Scientist: The target is a choline/carnitine acyltransferase domain-containing protein from Protostomia: MARFLFFTEFQLDDKSKNFITEALIKYKKITDSLDINLLEFLDFGRNTCKKHKVSPDSIMQLAFQIAHYKLNKRFVSTYESCSTAAFKHGRTETMRPCTVETKAVCLDISSKDKPAREFIVEKIKKCSALHGQLIKEAAMGQGFDRHLFALRVLAEKNGKVPELYTDPAFSRLNHYVLSTSTLNSDALMLGAFGPVVPDGYGIGYSIWNDRLGSIVSNYRDHSDGAGYIQCLEQALRDLYDCLK

The starting nanobody, numbered sequentially, is: EVQLLESGGGLVQAGDSLRLSCAASGRTNGVYTMGWFRQAPGKEREFVAAIKWYDDSTYYADSVKGRFTISRDNAKNTVYLQMNSLKPEDTAIYYCAAPTILISSGRFTESQFDYWGQGTQVTVSS

Predicted starting complex, target first:
């Protein structure tokens, strides 16, 4: 659990007092509109993933997508923060864990007529391998989204914005309903992972040797956080049942 | 923010049945699990039973399996503990409890629960 910052009162002019007052009102409005739901999943963790030669992070990201599909019956854009470990003071990069491969697993897990376990496990392992590749590319500064951002900045500097960036499909791709980050990166666990779109979820998570944890935030009146966290528990159980 | 109120305790004879109720009120939209604990005189509070609301999974301590049944009424936000074949060893204060987090396993400990009722006494005479 992250520590809370304590307010320290200073001698302030009226302009600074007004700015502080406005910030406090905005903070209260935002926090009053959020639901927070927590999961502690005790049936497996990192050790089980290692035993079955799958990435624990890939399993978590797959579970987030399965949970959303179970709840809302649609696939959505997912954001995962990713550090650039190539430099001593790495920077956070973006990667998109939702792929054709993860969608196939979501469909299999949710199907009434599920494929044989061996086929599902093979797809899970493919998801894990691809996830590792995408994280490596993003961490080395070669992520797709960083490249697109750089091209947009250069195009805007030259007074031309390519049709890609104005296409409604591009807007939908950047509508990150699932915004995710691991909890073991700094003490930004609480509130730092708020949803980035009205109908979205901010998802922090932790991976321990024998258990998994997640904190899910959402806007109370725009999405179903209690339903999501229950679907997440089910998704993790479904994945565990496939692997064991 | 969630209030839990137990009822249904009393004095019964060994072999009798008793049904406890726990009504939840307040902000209940985040209540995923409700459980029963009990504390006999001079002993630690121990887990009895729990039910998850989204899939109706039930969990029981070994000492009560086959004799106790936990159930719920979602419309009333109420959980019931049907206690059959009661023994003097079941004499305890029974507490209703709920965690603030969703706990995936069936191994429930006192420290995982944050909301507690005041308890209801169950006494089973020999």
């Amino acid at each position: 659990m992250a520590r809370f910052l304590f307010f320290t009162e200073f001698q302030l002019d009226d302009k600074s007092k007004n700015f502080i007052t406005e910030a406090l009102i905005k903070y209260k409005k935002i926090t009053d509109s959020l639901d927070i739901n927590l999961l502690e999943f005790l049936d497996f963790g990192r050790n089980t993933c290692k035993k079955h030669k799958v990435s624990p992070d890939s399993i978590m990201q797959l579970a987030f997508q399965i949970a959303h599909y179970k709840l809302n019956k649609r696939f959505v854009s997912t954001y995962e923060s990713c550090s650039t470990a190539a430099f001593k003071h790495g920077r956070t990069e973006t990667m998109r864990p939702c792929t054709v491969e993860t969608k196939a697993v979501c469909l299999d897990i949710s199907s009434k007529d599920k494929p044989a376990r061996e086929f599902i496990v093979e797809k899970i392992k493919k998801c894990s391998a691809l996830h590792g590749q995408l994280i490596k590319e993003a961490a080395m500064g070669q992520g797709f989204d960083r490249h697109l951002f750089a091209l947009r900045v250069l195009a805007e500097k030259n007074g031309k914005v390519p049709e890609l960036y104005t296409d409604p499909a591009f807007s939908r791709l950047n509508h990150y309903v699932l915004s995710t980050s691991t909890l073991n990166s700094d003490a930004l666990m609480l509130g730092a992972f708020g949803p980035v779109v009205p109908d979205g979820y901010g998802i922090g998570y932790s991976i321990w040797n024998d258990r998994l944890g997640s904190i899910v935030s959402n806007y109370r009146d725009h999405s179903d956080g209690a339903g999501y966290i229950q679907c997440l528990e089910q998704a993790l159980r479904d994945l565990y049942d496939c692997l064991k | 923010e969630v209030q839990l109120l137990e009822s249904g305790g009393g004095l019964v004879q060994a072999g009798d049945s008793l049904r406890l109720s726990c009504a939840a009120s307040g902000r209940t939209n985040g209540v995923y699990t409700m459980g029963w604990f009990r504390q006999a005189p001079g002993k630690e509070r121990e887990f009895v039973a729990a039910i998850k609301w989204y899939d109706d999974s039930t969990y029981y301590a070994d000492s009560v399996k086959g004799r106790f049944t936990i159930s719920r009424d979602n419309a009333k936000n109420t959980v019931y503990l049907q206690m059959n074949s009661l023994k003097p060893e079941d004499t305890a204060i029974y507490y209703c409890a709920a965690p603030t987090i969703l706990i995936s396993s069936g191994r429930f400990t006192e420290s995982q629960f944050d909301y507690w009722g005041q308890g209801t006494q169950v006494t089973v005479s020999s």

Colleague: Every structure and outcome here reflects a computer model's view of the interface, not a laboratory measurement.

Scientist: What happens with Y to W at position 32, K to E at 52 and S to Y at 104 in the nanobody?

Colleague: The modelled interface deteriorates, and the variant cannot be placed reliably. Originally, Y32 in CDR1 hydrogen-bonds to target N37, K52 in CDR2 forms a salt bridge with target E233, and S104 in CDR3 hydrogen-bonds to the target backbone. Charge reversal or added bulk could be responsible. The start remains the incumbent.

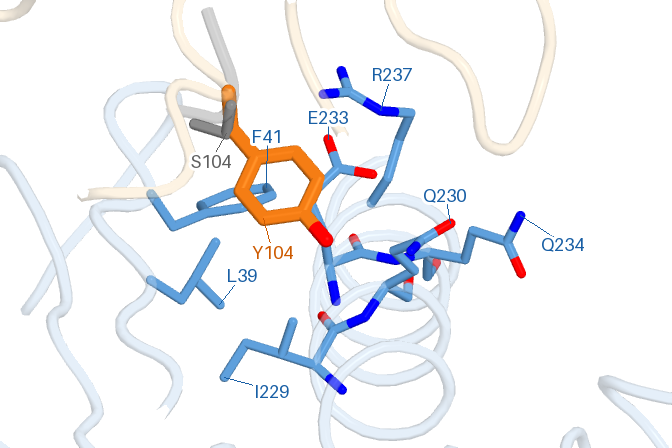
S to Y at 104, overlaid on the earlier pose near target F41, E233 and R237, with the old side chain gray, the new orange and the target blue. Here and below, any dashes link polar atoms that lie close in one sampled model; a bond that most other predictions lack is treated as absent in the text.

Scientist: And Y to F at 32 with S to R at 57?

Colleague: The modelled interface improves greatly, making this the incumbent. F32 gives up the hydrogen bond to target N37 but keeps nonpolar contact with A226 and I229. In CDR2, where serine had no steady contact, R57 takes over K52's salt bridge to target E233, despite lying near the target's positive R237. Binder S104 also gains a hydrogen bond to target D43. Either edit could drive the gain.

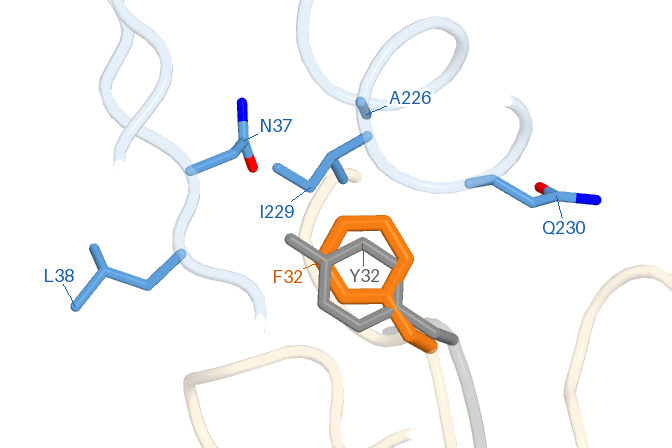
Y to F at 32, beside target N37, A226 and I229.

Scientist: What about L to H at 102 and S to R at 105?

Colleague: They are predicted to impair binding severely, leaving no dependable pose. Binder L102 pairs its backbone with target L38 and E40, and rests against L39, I229, Q230 and E233. S105 only grazes the target. Polar histidine may suit leucine's partly greasy site poorly.

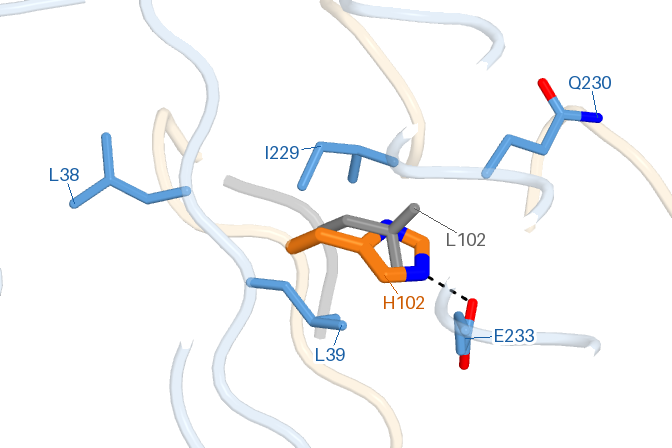
L to H at 102, among target L39, I229 and E233.

Scientist: R to D at 57, with S to T at 104?

Colleague: The modelled interface deteriorates sharply, and placement becomes uncertain. Aspartate would put a negative charge where R57 pairs with target E233. Threonine keeps a hydroxyl, but its methyl group might crowd S104's spot against target F41.

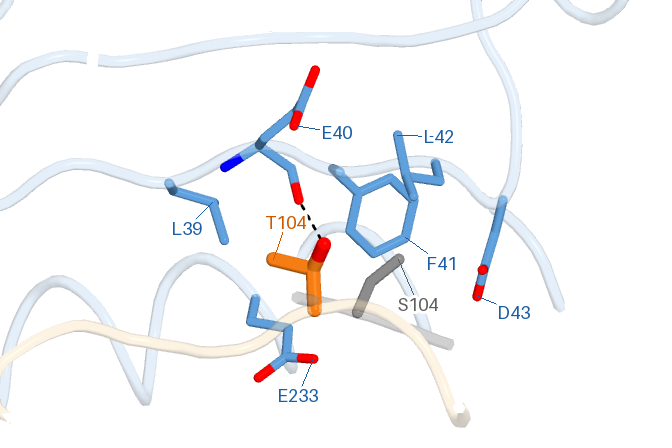
S to T at 104, near target E40, F41 and D43.

Scientist: How about N to Q at 29, Y to E at 54 and S to T at 105?

Colleague: Predicted binding is badly impaired. Like N29, Q29 only brushes target A226, while T105 settles closer to target L42. In CDR2, E54 retains little of tyrosine's contact with target Q230, so losing that ring may matter.

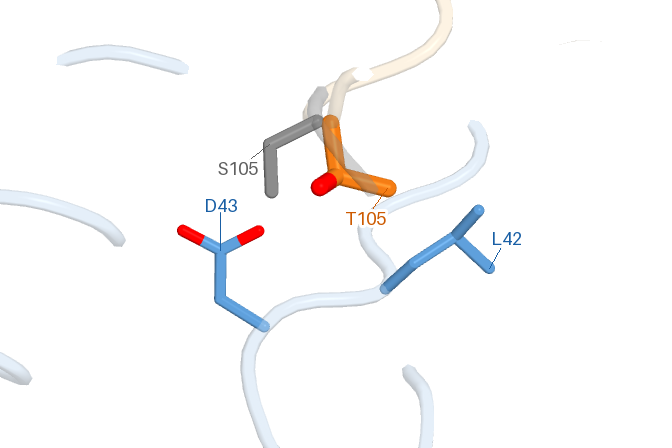
S to T at 105, beside target L42 and D43.

Scientist: N to D at 29 and S to L at 104?

Colleague: A large deterioration follows, with no trustworthy model of the complex. Position 29, lightly touching target D35, would now share its charge. Leucine lacks the hydroxyl S104 offers near target D43, and needs more room.

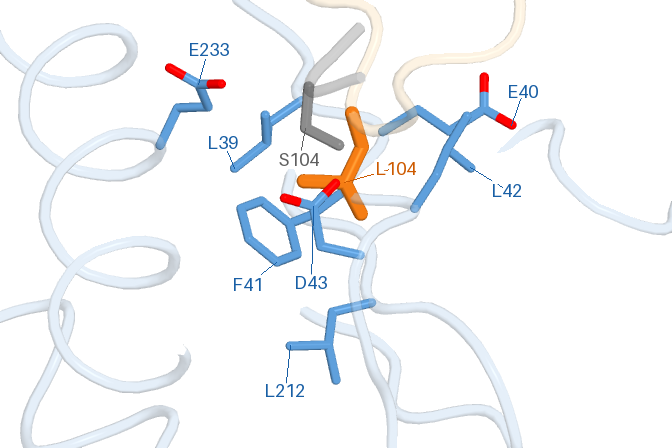
S to L at 104, overlaid on the earlier pose near target F41, L42 and D43.

Scientist: Suppose we take F to L at 32 and L to Y at 102.

Colleague: That is predicted to impair binding heavily, and the pose is unresolved. Both original residues lean on target I229. Shrinking one and enlarging the other may spoil their shared fit.

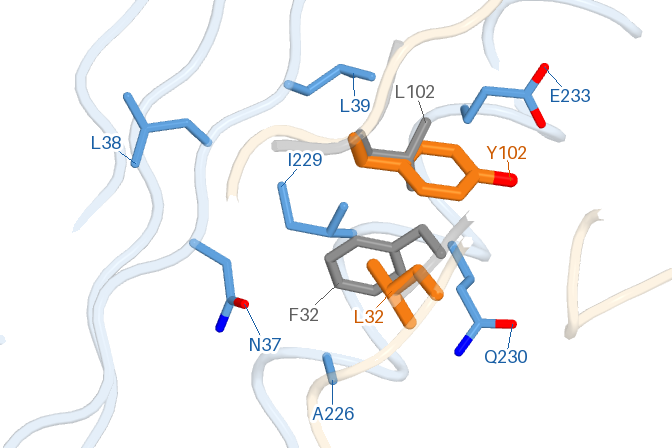
L to Y at 102 and F to L at 32, around target L39, A226 and I229.

Scientist: R to A at 57, L to W at 102 and S to N at 104?

Colleague: The modelled interface deteriorates markedly, without a credible pose. Alanine cannot replace R57's salt bridge to target E233, and both CDR3 edits add bulk where the loop hugs the target's strand.

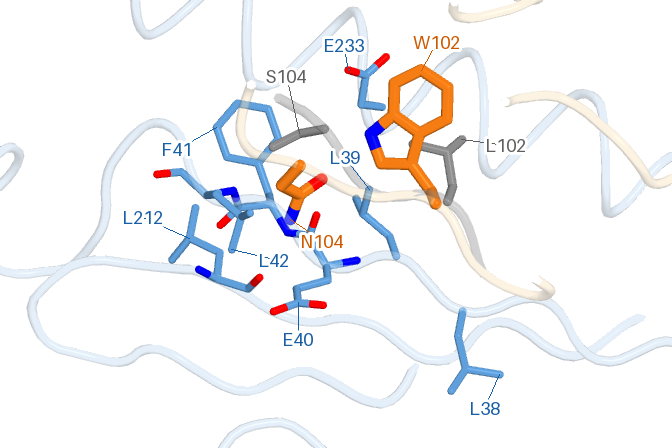
S to N at 104 and L to W at 102, overlaid on the earlier pose along target L38 to L42.

Scientist: What if L to W at 102 comes with S to H at 104?

Colleague: Again predicted binding is greatly impaired and placement unreliable, even with binder R57 intact. These rings may be too large to preserve the backbone pairing with target L38 and E40.

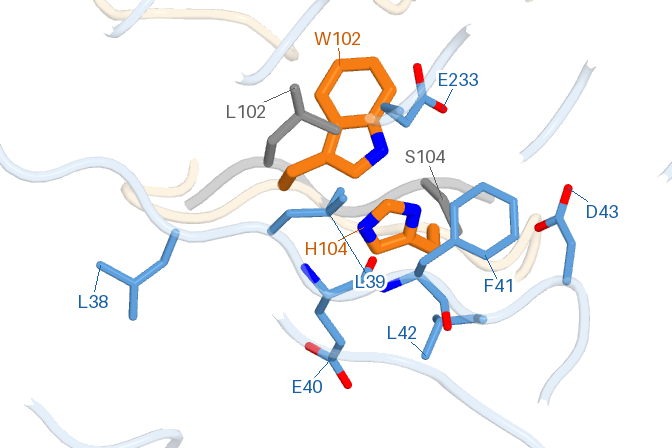
L to W at 102 and S to H at 104, overlaid on the earlier pose near target L39, F41 and E233.

Scientist: And L to G at 102 with S to G at 104?

Colleague: The modelled interface deteriorates steeply, with no settled pose, so crowding cannot be the whole story. Glycine can still make backbone hydrogen bonds, but it removes side chains that meet target L39, I229 and F41, and probably loosens the loop.

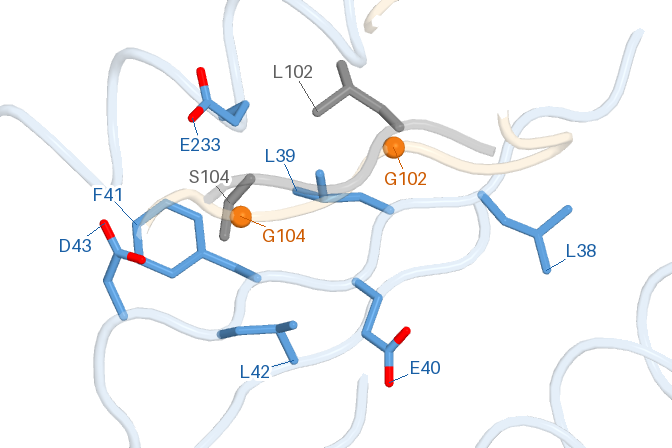
S to G at 104 and L to G at 102, facing target L39, F41 and E233.

Scientist: Y to E at 54 with S to L at 105?

Colleague: This pair is predicted to impair binding substantially. E54 still contacts target Q230, and L105 skims target D43 much as serine did, so the contacts explain little. Both variants carrying E54 fare poorly, which casts suspicion on glutamate without isolating it.

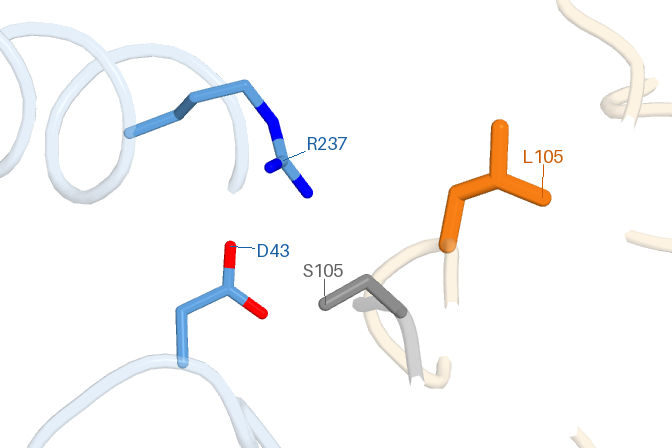
S to L at 105, with target D43 and R237.

Scientist: L to K at 102 and S to P at 104?

Colleague: The modelled interface deteriorates drastically, leaving the nanobody's position unclear. Lysine would bring charge against target L39 and I229. Proline has no backbone NH and could disrupt S104's pairing with target E40.

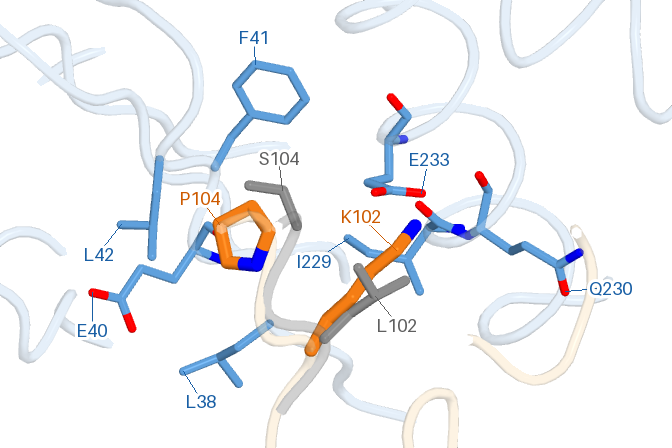
L to K at 102 and S to P at 104, overlaid on the earlier pose near target E40, F41 and I229.

Scientist: What of F to Q at 32 and I to L at 101?

Colleague: Binding is predicted to be strongly impaired, and no convincing pose emerges. Glutamine replaces the ring against target A226 and I229 with a polar group. Leucine changes the branching where CDR3's I101 meets target L38 and E40. Either could disturb the fit.

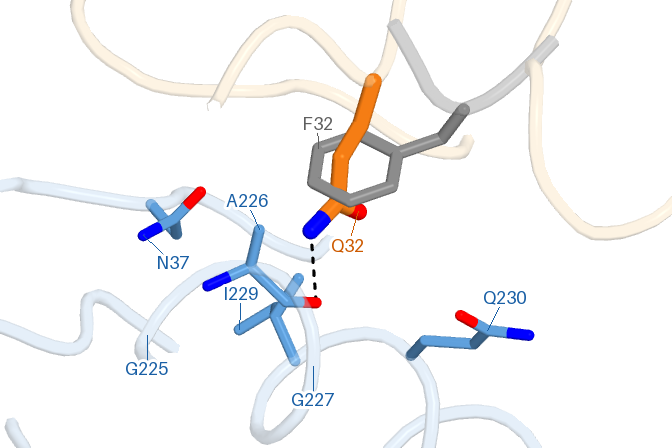
F to Q at 32, near target N37, A226 and I229.

Scientist: Y to F at 54 and L to D at 102?

Colleague: The result is a major deterioration, with the modelled pose in doubt. Phenylalanine preserves the ring that meets target Q230. Aspartate seems the likelier cause, putting negative charge beside target E233 and nonpolar L39.

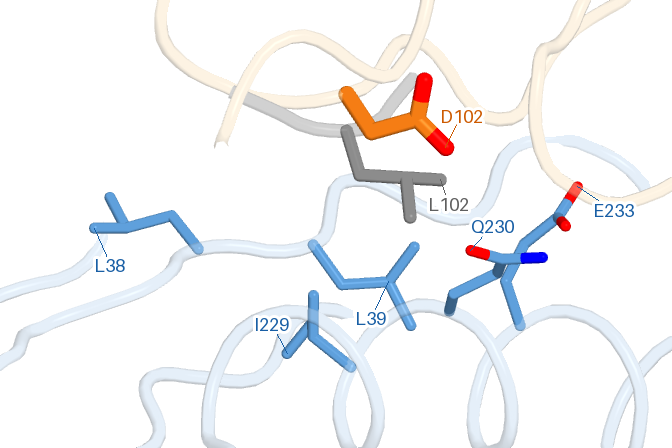
L to D at 102, overlaid on the earlier pose among target L39, I229 and E233.

Scientist: N to R at 29 and P to R at 99?

Colleague: These are predicted to improve binding, and the variant becomes the incumbent. Where N29 only grazed the surface, the longer, positive R29 forms a salt bridge with target D224 and lies against A226. That plausibly explains the gain, although CDR3 position 99, without steady contact before or after, could influence loop shape.

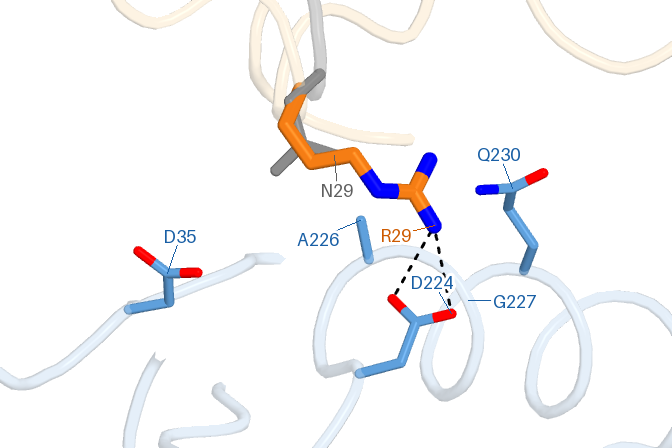
N to R at 29, near target D35, D224 and A226.

Scientist: And S to G at 105, E to L at 110 and Q to E at 112?

Colleague: The modelled interface improves, so these CDR3 edits are kept. G105 gives up serine's contact with target L42 and just brushes D43. Binder R107 now lies against L42 and forms a salt bridge with target E40, while binder L102 loses contact with target Q230. Positions 110 and 112 have no steady target contact either way. The edits may together let the loop resettle.

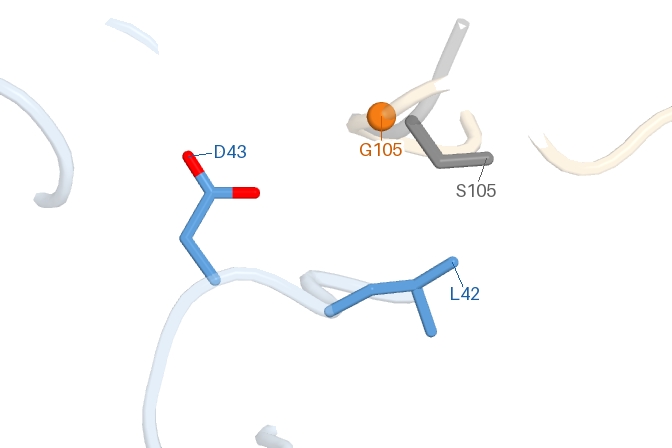
S to G at 105, beside target L42 and D43.

Scientist: Which design is best overall?

Colleague: That last variant, with a confidently modelled interface far better than the start's. It carries R29, F32, R57, R99, G105, L110 and E112: EVQLLESGGGLVQAGDSLRLSCAASGRTRGVFTMGWFRQAPGKEREFVAAIKWYDDRTYYADSVKGRFTISRDNAKNTVYLQMNSLKPEDTAIYYCAARTILISGGRFTLSEFDYWGQGTQVTVSS

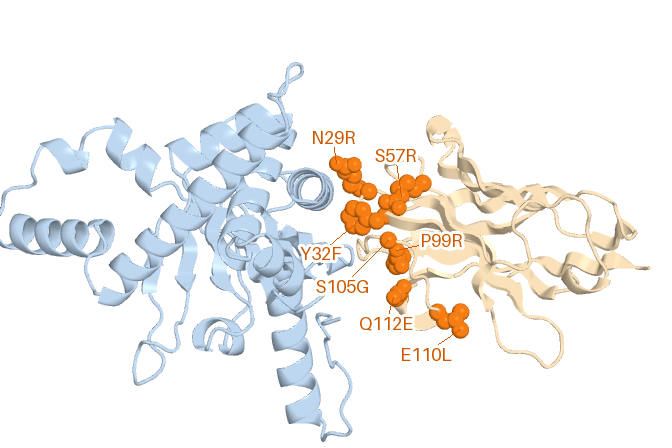
The final complex, with the target pale blue, the binder pale orange and side chains differing from the start as orange spheres.

Scientist: So what does this target want from a binder?

Colleague: The predictions favor a CDR3 whose backbone pairs with the target strand around L38 to E40. That means leucine at binder 102 against target L39 and I229, and small, polar serine at 104 by target F41 and D43, with I101 and I103 adding nonpolar contact. Aromatic rings at binder 32 and 54 cover the target helix around A226 to Q230.

Around this core, they favor arginines reaching acids: binder R27 to target D35, R29 to D224 and R107 to E40. Binder R57 is less certain, since its salt bridge to target E233 is absent from the final model.

They argue against replacing binder L102 or S104, losing the ring at 32, or introducing acids at 29, 52, 54 or 57. Because edits always come in combination, each of those warnings is an inference.